Scientist: The target is a conserved protein with CBS domains from Pyrobaculum aerophilum: MALSRLRDLINESLALKSAFRKKVALRYSAYDAAPRELITIGPEKTLKEAVDLMVKYNIGFLPVVEGGKLLGVLSESDVMRLVAQGVDLNTPISVYMNTKPITVSKQSTLREAAELMVKHNIRHLPVIEDGKVVAVLSVKDIVKVIG

The starting nanobody, numbered sequentially along its chain, is: QVQLQESGGGLVMTGGSLRLSCAVSGRAAGADGMAWFRQAPGKEREFVSGMNLVLDRTYSADSVKDRFTISRDKTKNTVYLQMNSLKPEDTAVYYCAAIRPVIRRGGRSGILEIYWGQGTQVTVSS

Folding the sequences together gives this model.
Amino acid sequence: MALSRLRDLINESLALKSAFRKKVALRYSAYDAAPRELITIGPEKTLKEAVDLMVKYNIGFLPVVEGGKLLGVLSESDVMRLVAQGVDLNTPISVYMNTKPITVSKQSTLREAAELMVKHNIRHLPVIEDGKVVAVLSVKDIVKVIG
Amino acid sequence: QVQLQESGGGLVMTGGSLRLSCAVSGRAAGADGMAWFRQAPGKEREFVSGMNLVLDRTYSADSVKDRFTISRDKTKNTVYLQMNSLKPEDTAVYYCAAIRPVIRRGGRSGILEIYWGQGTQVTVSS
């Protein structure tokens, strides 16, 4: 009985394919499927502080927010790439953050979100309402609903 | 092809000033962020000052924040580092860097490309 669950946990990278193969009309919104706790970071913080938050909350994706407004995003793969290229951890994240992230609205369906993740080969989507980040949806969140 | 070219380095006395320039061309001209880094002999490369070009905001390391100012001239595609009240500790090779997000069809979106200049030597003498 745990074998299928173990396979899902081991092959997390296949979650997006699973979402499309089922082709079940996903009745959940991206907002409904996303976790309640929203962890964000300010643009003036350093890469070190971003990494500390990622480790503390066991997350790989941070919206960069000021006054509720989404200014950009930073993923753990971004941090890994920057460090590999010799960028020191005391660098402000605003200098390196992705200012053009792919997002979804609060009303977006889980199907629409999954399709964006596959199309753009991304694992996280900020959920936006009136220019403000209200949640972050991950591949893991999709797997929970369909799995 | 050179996409970032630093200039303006040289020898200056303690307390003096220097202005570094970074001419931006090619793919680096699409950058969303620009920064100056420095590397002194035997030390790791460290952040000095940077600018988010989309938000038009600047940042400086604590060690230089009251003395160094980053700016840009959009018409010349050039980023500057004004360095005032120079100290011997500021002696280093200064590098310009550009950060550009790239969207690729069929591949990972939002990949950050980093371009580095060749560096310009700044030497601050006692």

Colleague: All the structures and binding effects here are computed predictions, not measurements.

Scientist: What happens on swapping the binder's leucine 112 to isoleucine? It sits in CDR3, against target Asp78.

Colleague: The variant is predicted to bind much more tightly and becomes the template. Ile112 keeps that contact and adds target Leu82 and Asn98. Nearby, the binder's Gly110 backbone gains a hydrogen bond to target Asn98, though binder Ile114 loses Leu82. Branching closer to the backbone probably fits this patch better.

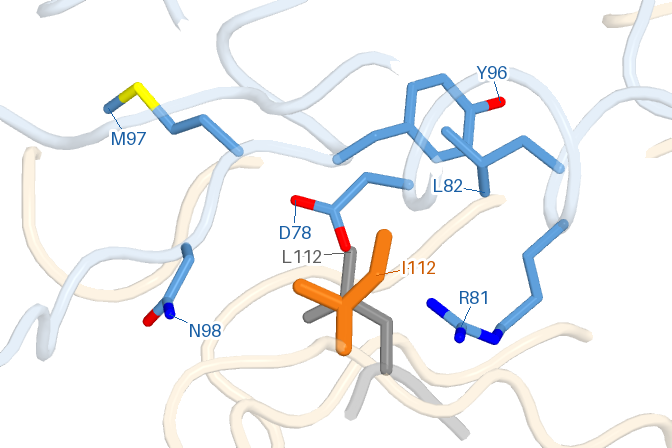
Leucine 112 to isoleucine, with the old side chain gray, the new one orange, and target residues including Asp78, Leu82 and Asn98 blue. Dashes in these pictures mark polar contacts in a single prediction; the text follows the consensus of the predictions, so the two can differ.

Scientist: In the same loop, Ser109 rests on target His120, and their backbones share a hydrogen bond. What about serine 109 to isoleucine?

Colleague: The modelled interaction gets much weaker. The nanobody docks differently, with Ile109 against target Leu14. A bulky, branched residue may prevent the close backbone pairing.

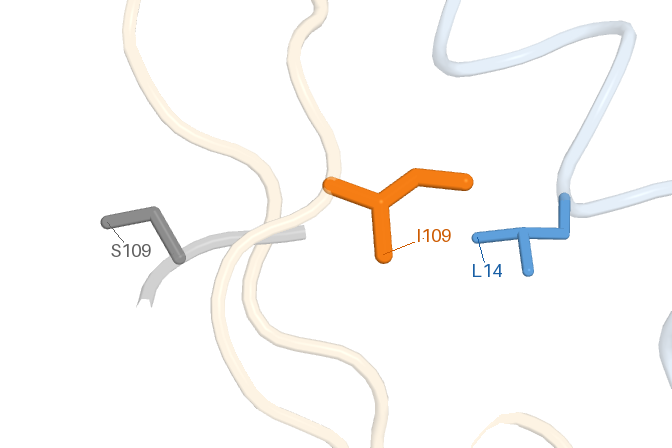
Serine 109 to isoleucine near target Leu14, with the old binder overlaid on the new pose.

Scientist: And serine 109 to phenylalanine, at that same His120 contact?

Colleague: It is predicted to bind far worse, so serine stays. Phe109 only grazes target His120 and Ile122, and the backbone bond is gone. Both swaps suggest that this position needs something small or polar.

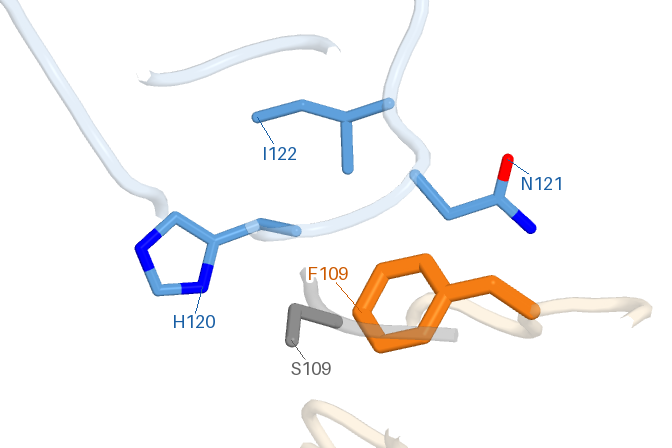
Serine 109 to phenylalanine near target His120, Asn121 and Ile122, with the old binder overlaid on the new pose.

Scientist: In CDR2, Asn52 hydrogen-bonds to both the backbone and side chain of target Ser94. How does asparagine 52 to glutamate fare?

Colleague: That is predicted to impair binding severely. No reliable docking arrangement emerges, so I can only infer that a longer, charged side chain cannot reproduce those bonds.

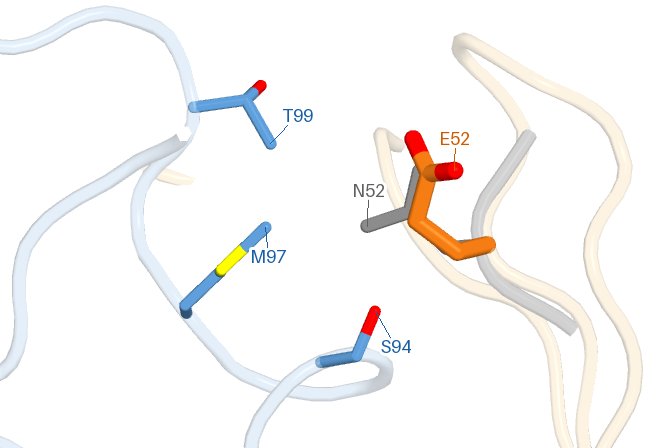
Asparagine 52 to glutamate, overlaid on the earlier pose beside target Ser94, Met97 and Thr99.

Scientist: Gly33 in CDR1 just brushes target Val95. What does glycine 33 to tyrosine do?

Colleague: The variant is predicted to bind much more weakly. Its placement is too uncertain to read contacts from, but the ring may be too large for the space.

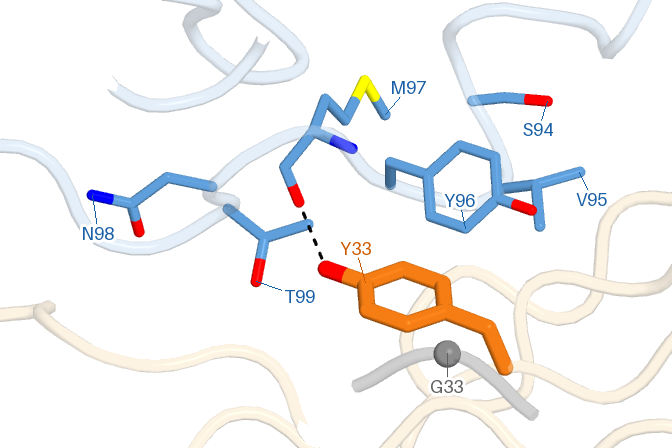
Glycine 33 to tyrosine, with target residues Ser94 through Thr99.

Scientist: What about leucine 55 to lysine, where CDR2 leans on target Leu71?

Colleague: Predicted binding is far worse, and the template stands. The complex has no dependable geometry. Plausibly, a charged group is a poor substitute in a hydrophobic contact between two leucines.

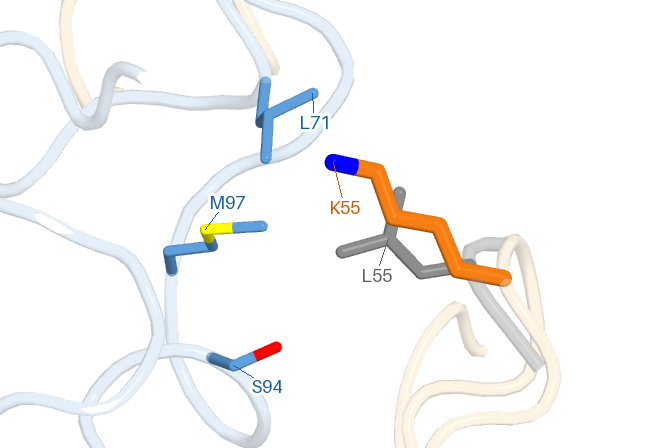
Leucine 55 to lysine, overlaid on the earlier pose beside target Leu71, Ser94 and Met97.

Scientist: Pro101 in CDR3 lies against target Lys100. What follows from proline 101 to arginine?

Colleague: The modelled interaction gets much stronger, making this the template. Arg101 forms a salt bridge with target Asp78, hydrogen-bonds to the Tyr96 backbone and touches Asn98. Binder Asp32 loses its links to target Thr99 and Lys100, while contacts form elsewhere with target Glu44, Leu82 and Gln85. Arginine's reach and positive charge probably drive the gain.

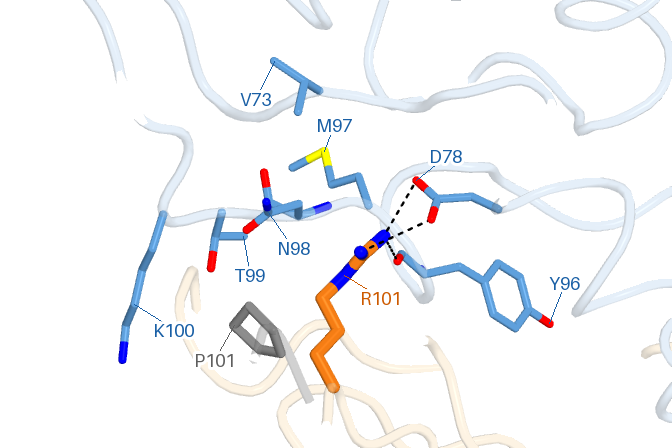
Proline 101 to arginine, with target residues including Asp78, Tyr96, Asn98 and Lys100.

Scientist: Suppose that partner of target Asp78 changes again, arginine 101 to asparagine?

Colleague: The variant is predicted to bind far more weakly, so arginine stays. Asn101 still touches target Asn98 and bonds to the Met97 backbone, but the salt bridge disappears, as do hydrogen bonds from the binder's backbone to target Gln85. A short, neutral amide apparently cannot replace the charge pair.

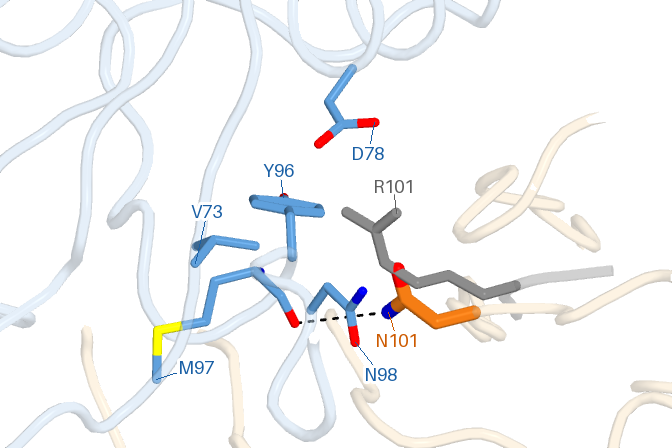
Arginine 101 to asparagine, with target residues including Asp78, Met97 and Asn98.

Scientist: Framework Gly50 scarcely reaches target Val95. What of glycine 50 to aspartate?

Colleague: Predicted binding is about the same, and the template keeps glycine. Asp50 and binder Ile99 now meet Val95, but a hydrogen bond to target Ser94 and contacts with Val87 and Thr99 drop away. The gains and losses may cancel.

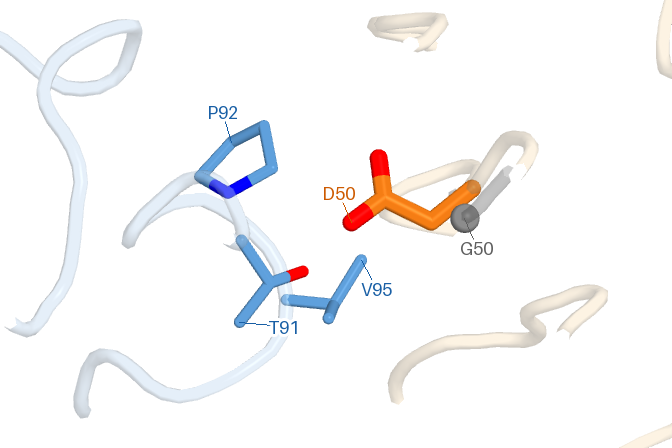
Glycine 50 to aspartate, with target Thr91, Pro92 and Val95.

Scientist: Ile114 in CDR3 touches target Leu82 and Gln85, and its backbone bonds to the latter. How about isoleucine 114 to glutamine?

Colleague: The modelled interaction hardly changes in strength, so isoleucine remains. Gln114 hydrogen-bonds to target Gln85 and Tyr96 and lies against that tyrosine, while other binder bonds to Gln85 are lost. It looks like an even trade.

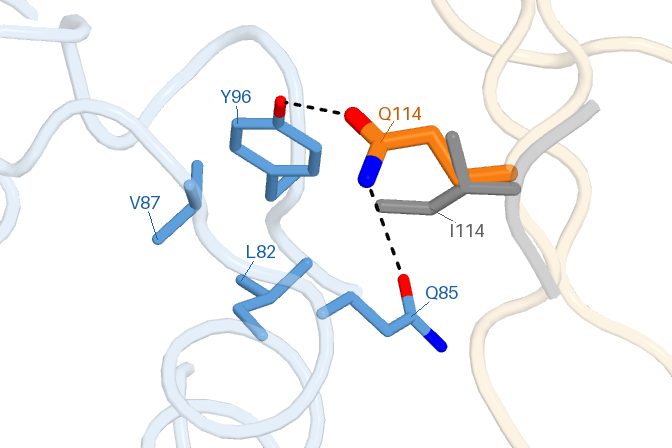
Isoleucine 114 to glutamine, with target Leu82, Gln85, Val87 and Tyr96.

Scientist: And valine 54 to glutamine, where CDR2 meets target Thr99?

Colleague: It is predicted to bind about as well and is not carried forward. Gln54 keeps the contact, and binder Leu55 joins it on Thr99. This spot seems to accept either polar or nonpolar chemistry.

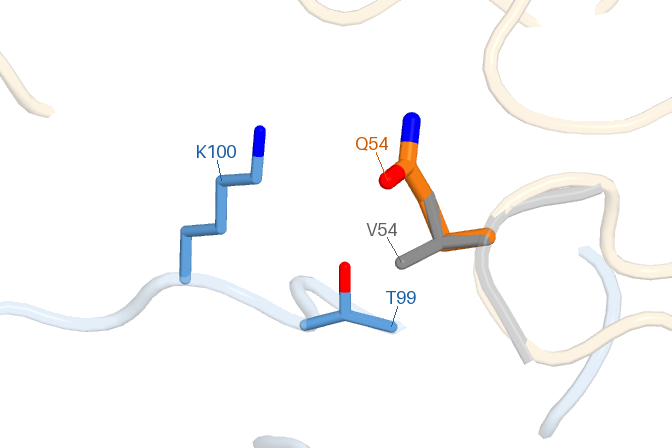
Valine 54 to glutamine, with target Thr99 and Lys100.

Scientist: Ile111 in CDR3 sits against target Arg81. What does isoleucine 111 to valine do?

Colleague: Predicted binding is essentially unchanged, and the template stays. Val111 still reaches Arg81, so the extra carbon probably contributes little.

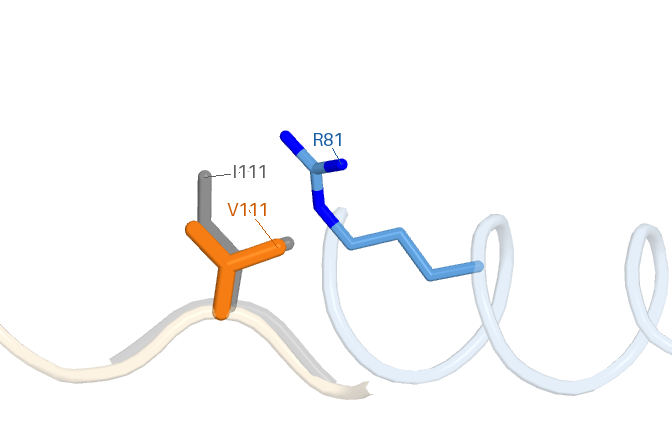
Isoleucine 111 to valine, with target Arg81.

Scientist: Back at CDR1's glancing contact with target Val95, what about glycine 33 to serine?

Colleague: This swap is predicted to improve binding and joins the template. Ser33 nestles against Val95 and hydrogen-bonds to its backbone. Binder Ile99 also gains Val95 and Leu55 gains target Met97, although some contacts with target Leu82, Gln85 and Val87 lapse. Serine likely fills a gap too small for tyrosine.

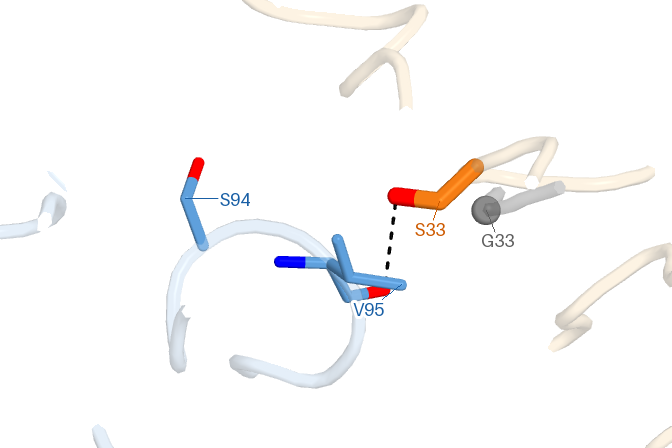
Glycine 33 to serine, with target Ser94 and Val95.

Scientist: Ile99 in CDR3 now spans target Val95 and Tyr96. How does isoleucine 99 to threonine fare?

Colleague: It is predicted to bind worse, so isoleucine stays. Thr99 retains Tyr96 but loses Val95, and binder Leu55 parts from target Leu71. The smaller, more polar residue probably covers this hydrophobic patch less well.

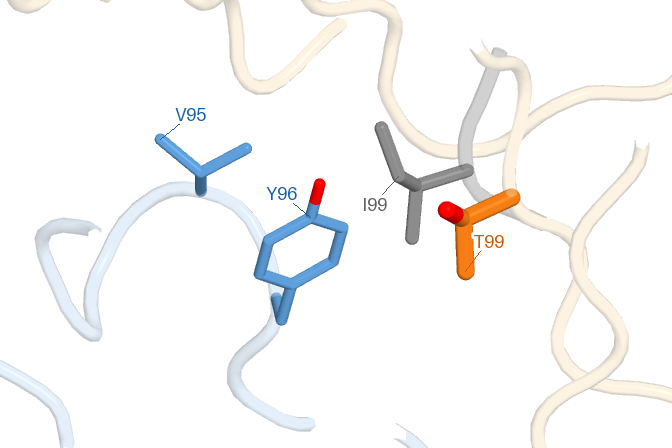
Isoleucine 99 to threonine, with target Val95 and Tyr96.

Scientist: Binder Asn52 still bonds to the backbone of target Ser94. What happens with asparagine 52 to aspartate?

Colleague: The modelled interaction gets far weaker. Asp52 bonds to the Ser94 side chain instead of its backbone. Aspartate matches asparagine in size, so the likely problem, shared with glutamate, is the negative charge or the missing hydrogen-bond donor.

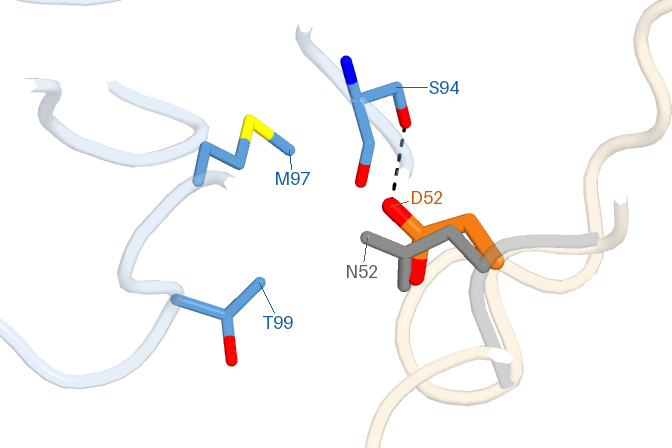
Asparagine 52 to aspartate, with target Ser94, Met97 and Thr99.

Scientist: Which design comes out best overall?

Colleague: The one combining leucine 112 to isoleucine, proline 101 to arginine and glycine 33 to serine. It has a confidently modelled interface and is predicted to bind much more tightly than the starting nanobody: QVQLQESGGGLVMTGGSLRLSCAVSGRAAGADSMAWFRQAPGKEREFVSGMNLVLDRTYSADSVKDRFTISRDKTKNTVYLQMNSLKPEDTAVYYCAAIRRVIRRGGRSGIIEIYWGQGTQVTVSS

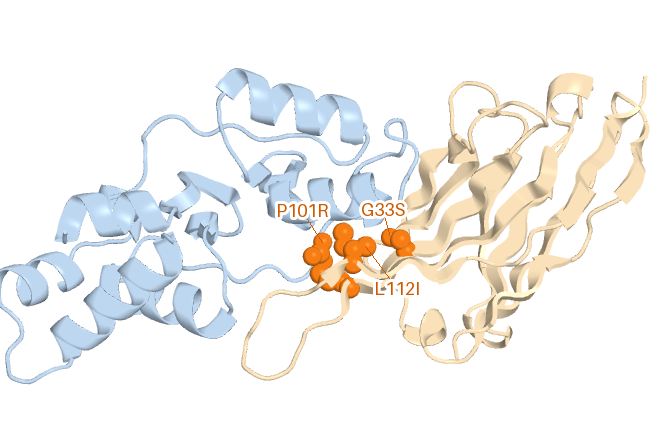
The whole final complex, with the target pale blue, the binder pale orange and the changed side chains Ser33, Arg101 and Ile112 as orange spheres.

Scientist: So what does this target want from a binder?

Colleague: The predictions favor a binder that engages the target's Ser94 to Asn98 stretch and the helix bearing Asp78. In CDR3, that means a long, positive Arg101 for target Asp78, a branched Ile112 against Asp78 and Leu82, and a hydrophobic Ile99 over Val95 and Tyr96. The target's backbone at Ser94 and Val95 suits compact, neutral hydrogen-bonding partners, here binder Asn52 and Ser33, while target Leu71 and Met97 suit the nonpolar Leu55. Binder Phe47, Arg57 and Tyr59 also line the interface, though no variant tests them.

Binder positions 50, 54, 111 and 114 tolerate the swaps tried. The predictions argue against a large ring at 33, bulky hydrophobic residues at 109, acids at 52, lysine at 55, and shorter, neutral polar residues at 99 or 101.